The target was the flagellar protein FliS from an unclassified Hydrogenobaculum.

Target sequence: MYQNLKDSYVENMLFSANPLQLIIIAYDKAIEFMELAIEAIDAGLDNIDNLIKKCEYITKATEAVAILHDSLNFEKGGQVAKDLSNFYRVILEGLLIANQKNDKELLQNMIMMLSGVKQAWEELERREYGSKSVATEKAAPAV

Starting antibody Fv, numbered sequentially along its heavy (H:) and light (L:) chains: VH: QVQLQQSGTELVMPGASVKMSCKASGYTFTSSDMHWVKQRPGQGLEWIGSIKPKDGSTSHNEKFKGKATLTVDESSSTAYMQLSSLTSEDSAVYFCSRYRLSSKSLDYWGQGTSVTVSS VL: DIVLTQSPAILSVSPGERVSFSCRASQNISFSLHWYQQRTNESPRLIIKYYNRLESGIPSRFSGSGSGTDFTLSINSVESEDIADYYCQQVLELPYTFGGGTKLELK

Co-folded model of the target and the binder:
């Protein structure tokens, strides 16, 4: 986990990713893996390859959400960090249930929940890096 | 394997309407929105609108409001687009495509329905 | 509506050459830009998501870069199967819009 986070963070710095973009990417990966899990279920779980793929995709979605949860800064984030922690725990519990029950509707509901919160991050990213790029002195990234 | 099978070529008179279909297979039809894209020769691609199969709600490019009507039949996993009051400007290839919420991208496309509006 | 301008209209290359496609947006679209490939008589095919994320099954010779208003699709060693039209698409806001396309052809 630590080494993988370090490698990913360095790579995105070299390609001009900002810290809010890293959070948005993690949301996108979690959503993408949930979408892929739905496709594996659609392909038929009586085929062992599809069952393996479903479990792998839900595991990868779980890892992405866990990284988001573990990255929260409660000292600087206050109530927002607490609300996000509760949100991520609900998603993590839902992923466990969806994996056990092969529940596509639950996966779809969680995709929609993550997408809603992602929009808030996207709006923040636009305000901090898009709309202020000319007139605002850039501060060191802080999330 | 995801497939989007579109209906065949249409040759129609000006002022008429045409209804084309897009049959989805290989995935849960209600799990993804269906988008429609117009391609005229030499003018590239133009987004028409989208429909959510789960509840039938739609979003349109303002340019196509009143021109294109989007519907679905969930029981047959088929999306439809009707073009009304056809003019030569409507002569194009029309694609249906599956929308991915994670990236807001169109990851699978039908083969296209060619519409020619002529006398 | 956000306008995407692709240049040049036509790129002529030999197999094995590196090629780059340009897409410029009329306003800042952050990273909300996709690339599609369309071979003659085929449907478009998604190749790059969110400016630099390679779609599954797309060869690693394809890559994307850029941000804000200026985006680039690159093929580091062109193969004959890469001969196609290439379109960028913005997904920041509705209506989603496409660039006018760049045709890649063999010399």
């Amino acid at each position: 986990m630590y080494q993988n986070l370090k490698d990913s963070y360095v790579e995105n710095m070299l390609f001009s990713a900002n810290p809010l973009q890293l959070i948005i990417i993690a949301y996108d990966k979690a959503i993408e893996f949930m979408e892929l899990a739905i496709e594996a279920i659609d392909a038929g779980l009586d085929n062992i390859d599809n069952l393996i793929k479903k479990c792998e995709y839900i595991t990868k979605a779980t890892e992405a959400v866990a990284i988001l949860h573990d990255s929260l800064n409660f000292e600087k984030g206050g109530q927002v960090a607490k609300d996000l922690s509760n949100f991520y725990r609900v998603i993590l519990e839902g992923l466990l249930i969806a994996n056990q029950k092969n529940d596509k509707e639950l996966l779809q509901n969680m995709i929609m929940m993550l997408s809603g919160v992602k929009q808030a991050w996207e709006e923040l990213e636009r305000r901090e890096y898009g709309s202020k790029s000319v007139a605002t002195e850039k501060a060191a990234p802080a999330v | 394997q995801v497939q989007l099978q579109q209906s065949g070529t249409e040759l129609v008179m000006p002022g008429a309407s045409v209804k084309m279909s897009c049959k989805a297979s290989g995935y849960t039809f209600t799990s993804s929105d269906m988008h429609w894209v117009k391609q005229r020769p030499g003018q590239g691609l133009e987004w028409i609108g989208s429909i959510k199969p789960k509840d039938g709600s739609t979003s349109h490019n303002e340019k196509f409001k009143g021109k294109a009507t989007l519907t679905v039949d969930e029981s047959s996993s088929t999306a439809y687009m009707q073009l009304s009051s056809l003019t030569s400007e409507d002569s194009a290839v029309y694609f249906c495509s599956r929308y991915r919420l994670s990236s807001k991208s169109l990851d699978y496309w039908g083969q296209g329905t060619s519409v020619t509006v002529s006398s | 509506d956000i306008v995407l301008t692709q240049s040049p209209a036509i790129l002529s290359v030999s197999p094995g050459e590196r090629v780059s496609f340009s897409c410029r947006a009329s306003q800042n679209i952050s990273f909300s830009l996709h690339w599609y490939q369309q071979r003659t008589n085929e449907s478009p095919r998604l190749i790059i998501k969110y400016y630099n994320r390679l779609e599954s099954g797309i060869p690693s010779r394809f890559s994307g870069s850029g941000s804000g208003t200026d985006f680039t699709l690159s093929i580091n060693s062109v193969e004959s199967e890469d001969i196609a039209d290439y379109y960028c698409q913005q997904v920041l806001e509705l209506p989603y819009t496409f660039g006018g396309g760049t045709k890649l052809e063999l010399k």

All structures and effects described here were computed, not measured, and may not reflect real binding.

The first mutant was L:F31Y/L:R53Y. In CDR-L1, L:Phe31 lay against the target's Gln21 and Ile24 (target residues carry no prefix), while L:Arg53 in CDR-L2 grazed Ile25 and Asp28. When it came to predicted binding, little changed. The pose shifted, L:Tyr31 kept only Gln21, and L:Tyr53 met Tyr9 and hydrogen-bonded to its backbone. Gain and loss may have cancelled, and the starting design remained the reference.

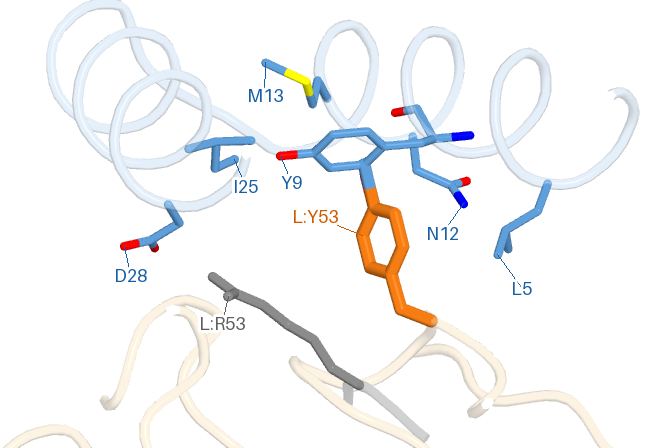
L:R53Y near Tyr9, Ile25 and Asp28, with the old side chain gray, the new one orange and target residues blue. These views use one predicted model apiece and draw its polar contacts as dashes; the description keeps to bonds found in a majority of the models.

H:Y27N/H:T28K altered CDR-H1, where H:Tyr27 brushed Asp42 and H:Thr28 hydrogen-bonded to Asp42 and Lys104. Checked in silico, the pair looked like a downgrade. The mutant could not be placed reliably. A lysine beside Lys104 might be repelled, though neither edit was tested alone.

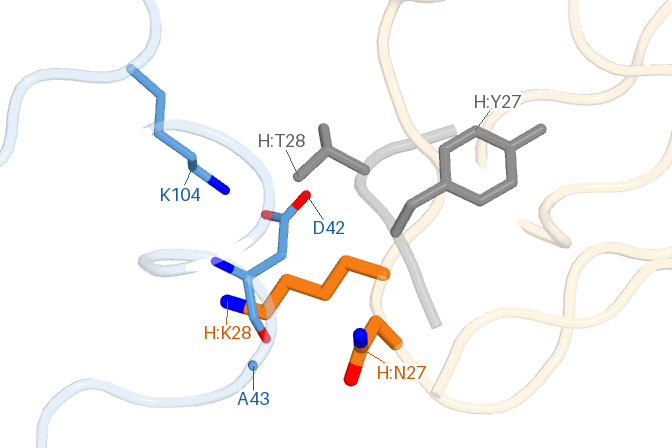
H:T28K/H:Y27N laid onto the earlier pose, near Asp42, Ala43 and Lys104.

Next came H:S102A/L:Y50R/L:Y51V. H:Ser102 in CDR-H3 touched Ile31 and Glu32 and hydrogen-bonded to Glu35. L:Tyr50 rested on Asp28 and bonded to Lys118, while L:Tyr51 had no stable partner. The edits left an about equally good predicted binder and were not kept. In a shifted pose, H:Ala102 traded its Glu35 bonds for a backbone bond to Lys118, and L:Arg50 paired with Glu122, perhaps in compensation.

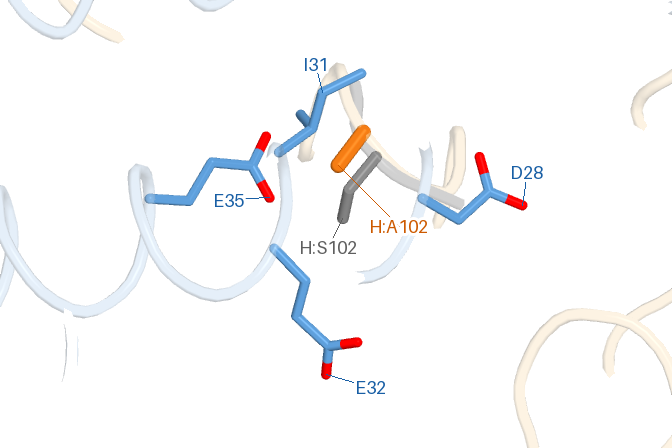
H:S102A near Asp28, Ile31, Glu32 and Glu35.

H:L101I/L:F92 chemistry was explored with H:L101I/L:L92F. H:Leu101 touched Ser115 and bonded to Glu35 through its backbone, and L:Leu92 in CDR-L3 leaned on Arg126. Predicted binding was up against the reference, and both edits were carried forward. H:Ile101 kept the backbone bond and now nestled against Ile31 and Ile111, while L:Phe92 stayed on Arg126. Better hydrophobic packing was a plausible reason, but either edit could have contributed.

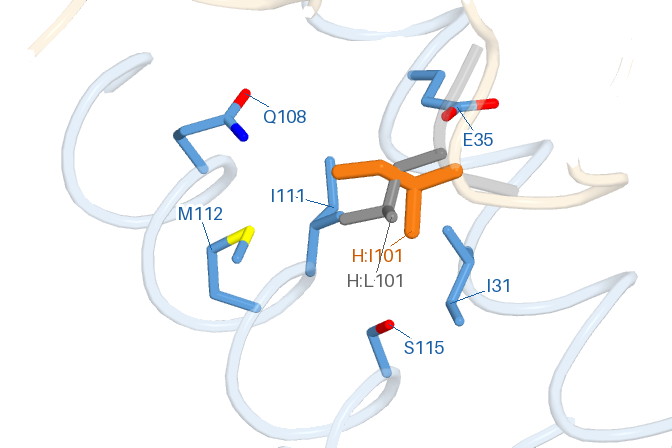
H:L101I near Ile31, Glu35, Ile111 and Ser115.

H:T28I replaced only the threonine bonded to Asp42 and Lys104. This mutant was predicted to bind far more weakly than the reference. No dependable pose emerged. Isoleucine branches like threonine but lacks its hydroxyl, suggesting that this site needed a small hydrogen-bonding side chain.

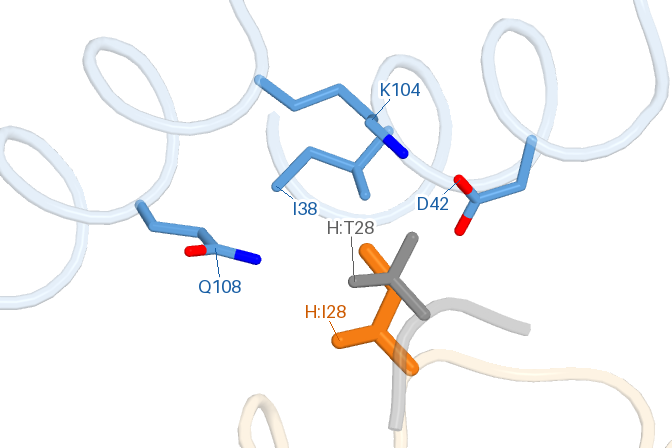
H:T28I near Ile38, Asp42, Lys104 and Gln108.

H:Y27H/H:I101V changed the tyrosine skirting Asp42 and the isoleucine against Ile31 and Ile111. Through these edits, predicted affinity fell. H:His27 remained marginal, while H:Val101 gained a backbone bond to Lys118 but lost Ile111. The shorter side chain may have filled the hydrophobic patch less well.

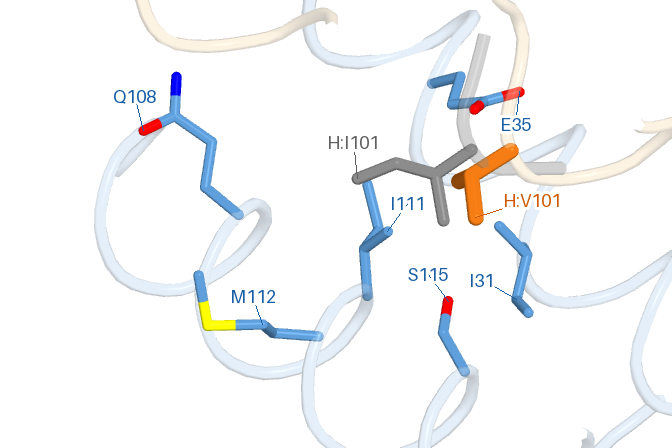
H:I101V near Ile31, Glu35 and Ile111.

H:R98K/H:R100Y/H:S102N reworked CDR-H3. Both arginines formed salt bridges with Glu39, and H:Arg100 and H:Ser102 also held Glu35. As for predicted binding, it became far worse. The model could not settle on a pose. Disturbing three partners of this acidic pair probably cost too much, though the blame could not be divided.

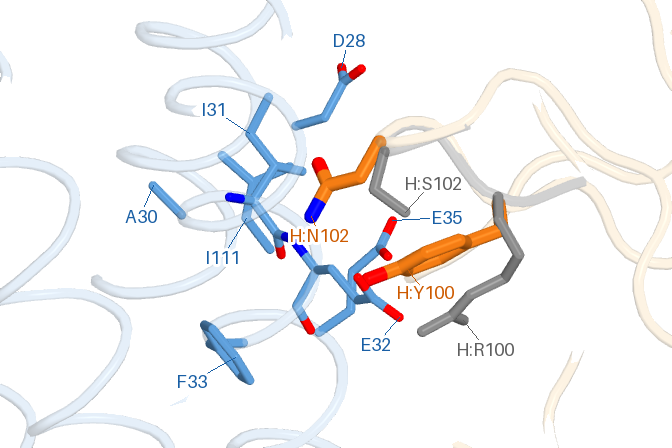
H:S102N/H:R100Y laid onto the earlier pose, near Ile31, Glu32 and Glu35.

H:Y27D/H:R100Y/H:I101P replaced the tyrosine near Asp42, the arginine bridging Glu35 and Glu39, and the isoleucine whose backbone bonded to Glu35. In silico, this looked like a large downgrade. Placement was again uncertain. Each edit had a possible cost: aspartate brought like charge toward Asp42, tyrosine removed a positive charge, and proline has no backbone NH to donate.

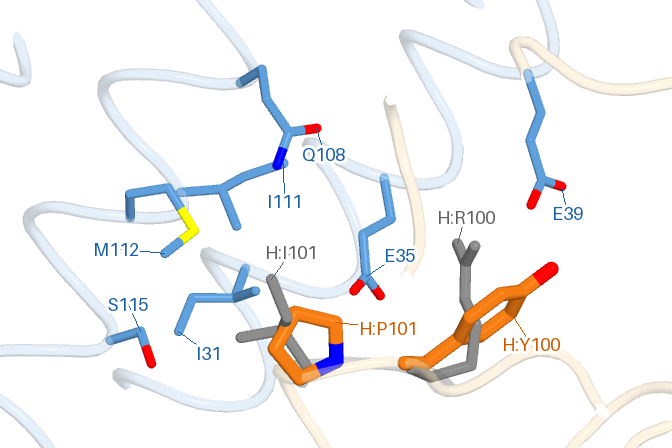
H:I101P/H:R100Y laid onto the earlier pose, near Ile31, Glu35, Glu39 and Ile111.

L:S32K changed a CDR-L1 serine with no lasting target contact. The edit left a far stronger predicted binder, which became the reference. L:Lys32 formed salt bridges with Glu122 and Glu125. The pose shifted, bringing L:Ser30 and L:Phe92 against Glu125 and L:Phe31 against Ile25. The long, positive side chain apparently reached an acidic pair that serine could not.

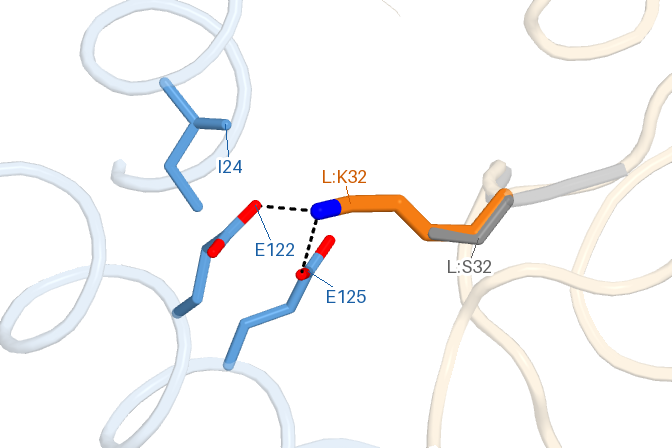
L:S32K near Ile24, Glu122 and Glu125, with the old binder laid onto the new pose.

In H:Y27Q/H:F29L/H:S32F, only the old tyrosine had touched the target, lightly, at Asp42. Predicted binding was up on the reference, and all three edits were kept. H:Gln27 settled against Asp42, while H:Leu29 and H:Phe32 made no steady contact. With a shift in pose, H:Ser31 gained hydrogen bonds to Asp42 and Lys104, and the H:Thr30 backbone bonded to Gln108, although H:Arg100 lost its Glu35 salt bridge. Together, the edits may have reseated the loop.

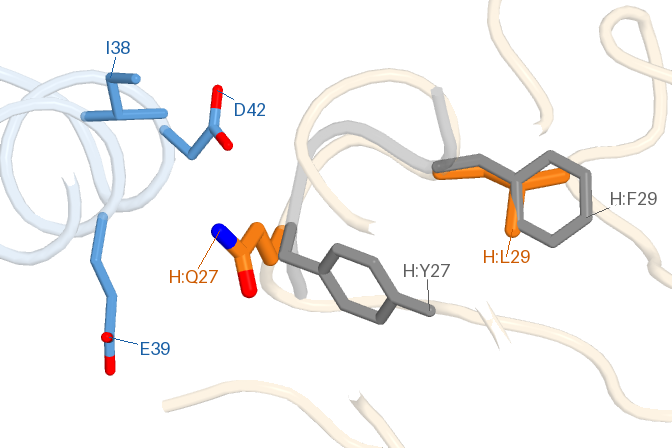
H:Y27Q/H:F29L near Ile38, Glu39 and Asp42.

H:Q27K/L:N28V replaced the glutamine on Asp42 and a CDR-L1 asparagine resting on Tyr129. This mutant was a weaker predicted binder than the reference. L:Val28 kept Tyr129, but H:Lys27 found no partner and H:Thr28 lost its bonds to Asp42, a likely cause. A nearby acid did not guarantee lysine a salt bridge.

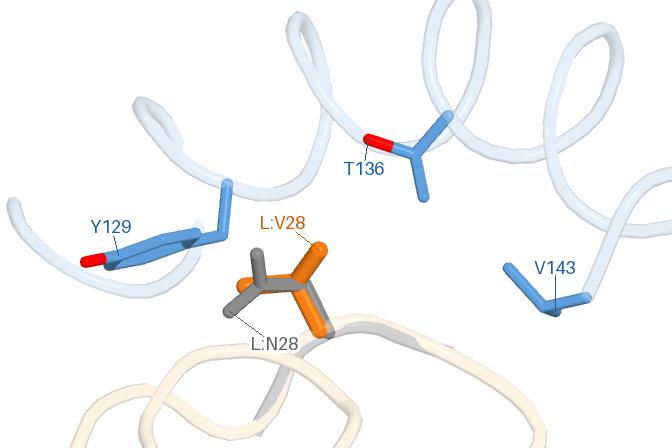
L:N28V near Tyr129, Thr136 and Val143.

H:T28S/H:S102T/L:F92Y made conservative changes to the threonine on Asp42, the serine on Glu35, and the phenylalanine against Glu125, Arg126 and Tyr129. With these edits, predicted affinity fell steeply. No trustworthy pose remained to explain why. All hydroxyls were preserved, so exact shape may have mattered at one or more sites.

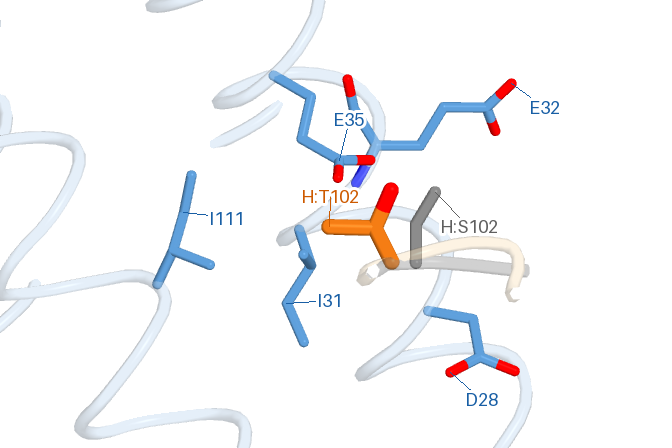
H:S102T laid onto the earlier pose, near Ile31, Glu32 and Glu35.

H:S31R replaced the serine bonded to Asp42 and Lys104. Here, predicted binding got far worse. H:Arg31 did bridge to Asp42 and touch Ile38, and CDR-H3 gained bonds to Glu35 and Lys118. However, H:Gln27 and H:Thr28 lost Asp42, and H:Lys104 came close to the like-charged Arg126. The bulky arginine seemed to displace a network worth more than its salt bridge.

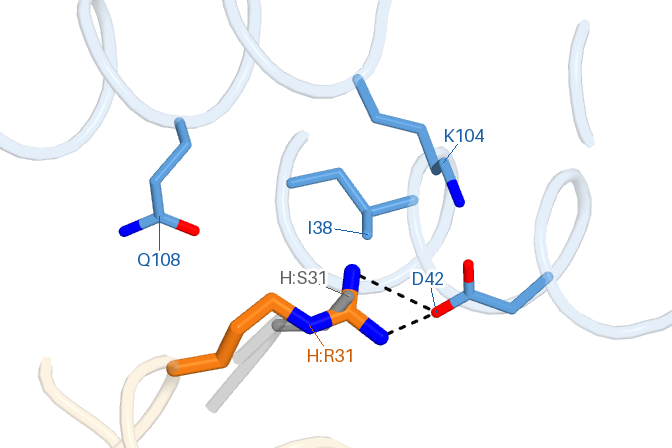
H:S31R near Ile38, Asp42, Lys104 and Gln108.

H:G26H/H:R100T/H:I101V changed a glycine grazing Asp42 and Ala43, the arginine on Glu35 and Glu39, and the isoleucine on Ile31 and Ile111. Computationally, it looked like a downgrade. H:His26 stayed peripheral, H:Val101 kept both hydrophobic partners this time, and H:Lys54 gained a bond to Gln108. H:Thr100 only brushed Glu35, so the lost Glu39 salt bridge was a likely contributor.

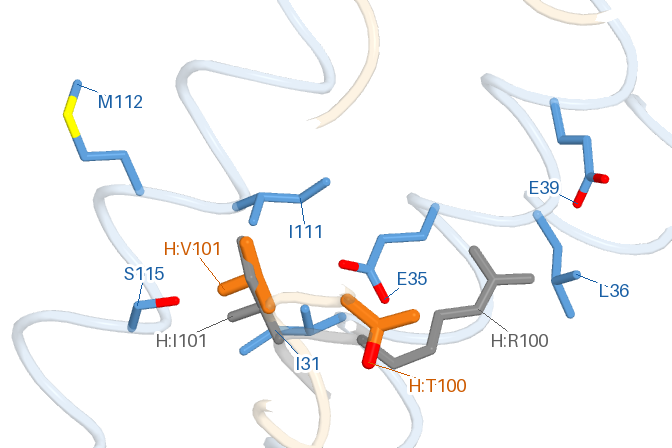
H:I101V/H:R100T near Ile31, Glu35, Glu39 and Ile111.

The best design carried H:Y27Q/H:F29L/H:S32F/H:L101I/L:S32K/L:L92F and was predicted to bind far better than the start, with a confidently modelled interface.

Final sequence: VH: QVQLQQSGTELVMPGASVKMSCKASGQTLTSFDMHWVKQRPGQGLEWIGSIKPKDGSTSHNEKFKGKATLTVDESSSTAYMQLSSLTSEDSAVYFCSRYRISSKSLDYWGQGTSVTVSS VL: DIVLTQSPAILSVSPGERVSFSCRASQNISFKLHWYQQRTNESPRLIIKYYNRLESGIPSRFSGSGSGTDFTLSINSVESEDIADYYCQQVFELPYTFGGGTKLELK

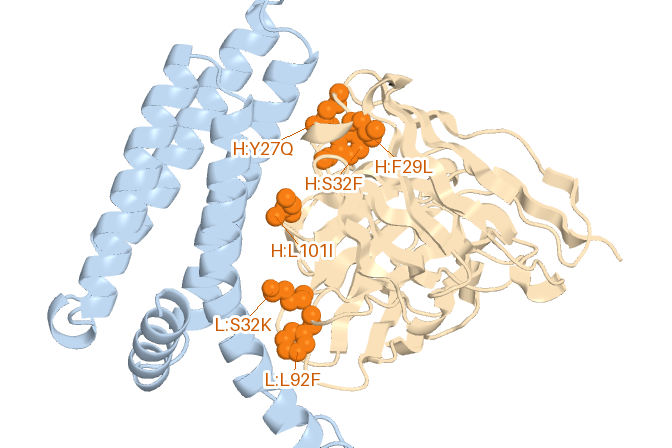
The final complex, with the target pale blue, the binder pale orange and side chains that differ from the start as orange spheres.

Overall, the predictions favored positive side chains placed to reach the acids on the target's helices: L:Lys32 at Glu122 and Glu125, the clearest single gain, along with H:Arg98 and H:Arg100 at Glu39, H:Lys104 at Glu122, and L:Lys49 and L:Arg53 at Glu32. Asp42 instead suited neutral polar partners, especially the small H:Thr28 and H:Ser31. Glu35 took hydrogen bonds from H:Ser102 and the H:Ile101 backbone. Nonpolar packing came from H:Ile101 on Ile31 and Ile111, L:Phe31 on Gln21 and Ile25, and L:Phe92 on Arg126 and Tyr129.

The predictions most clearly disfavored a hydrophobic replacement for H:Thr28 and a bulky, charged one for H:Ser31. Combinations that removed H:Arg100, put valine or proline in place of H:Ile101, or brought lysine to heavy-chain position 27 or 28 also fared worse.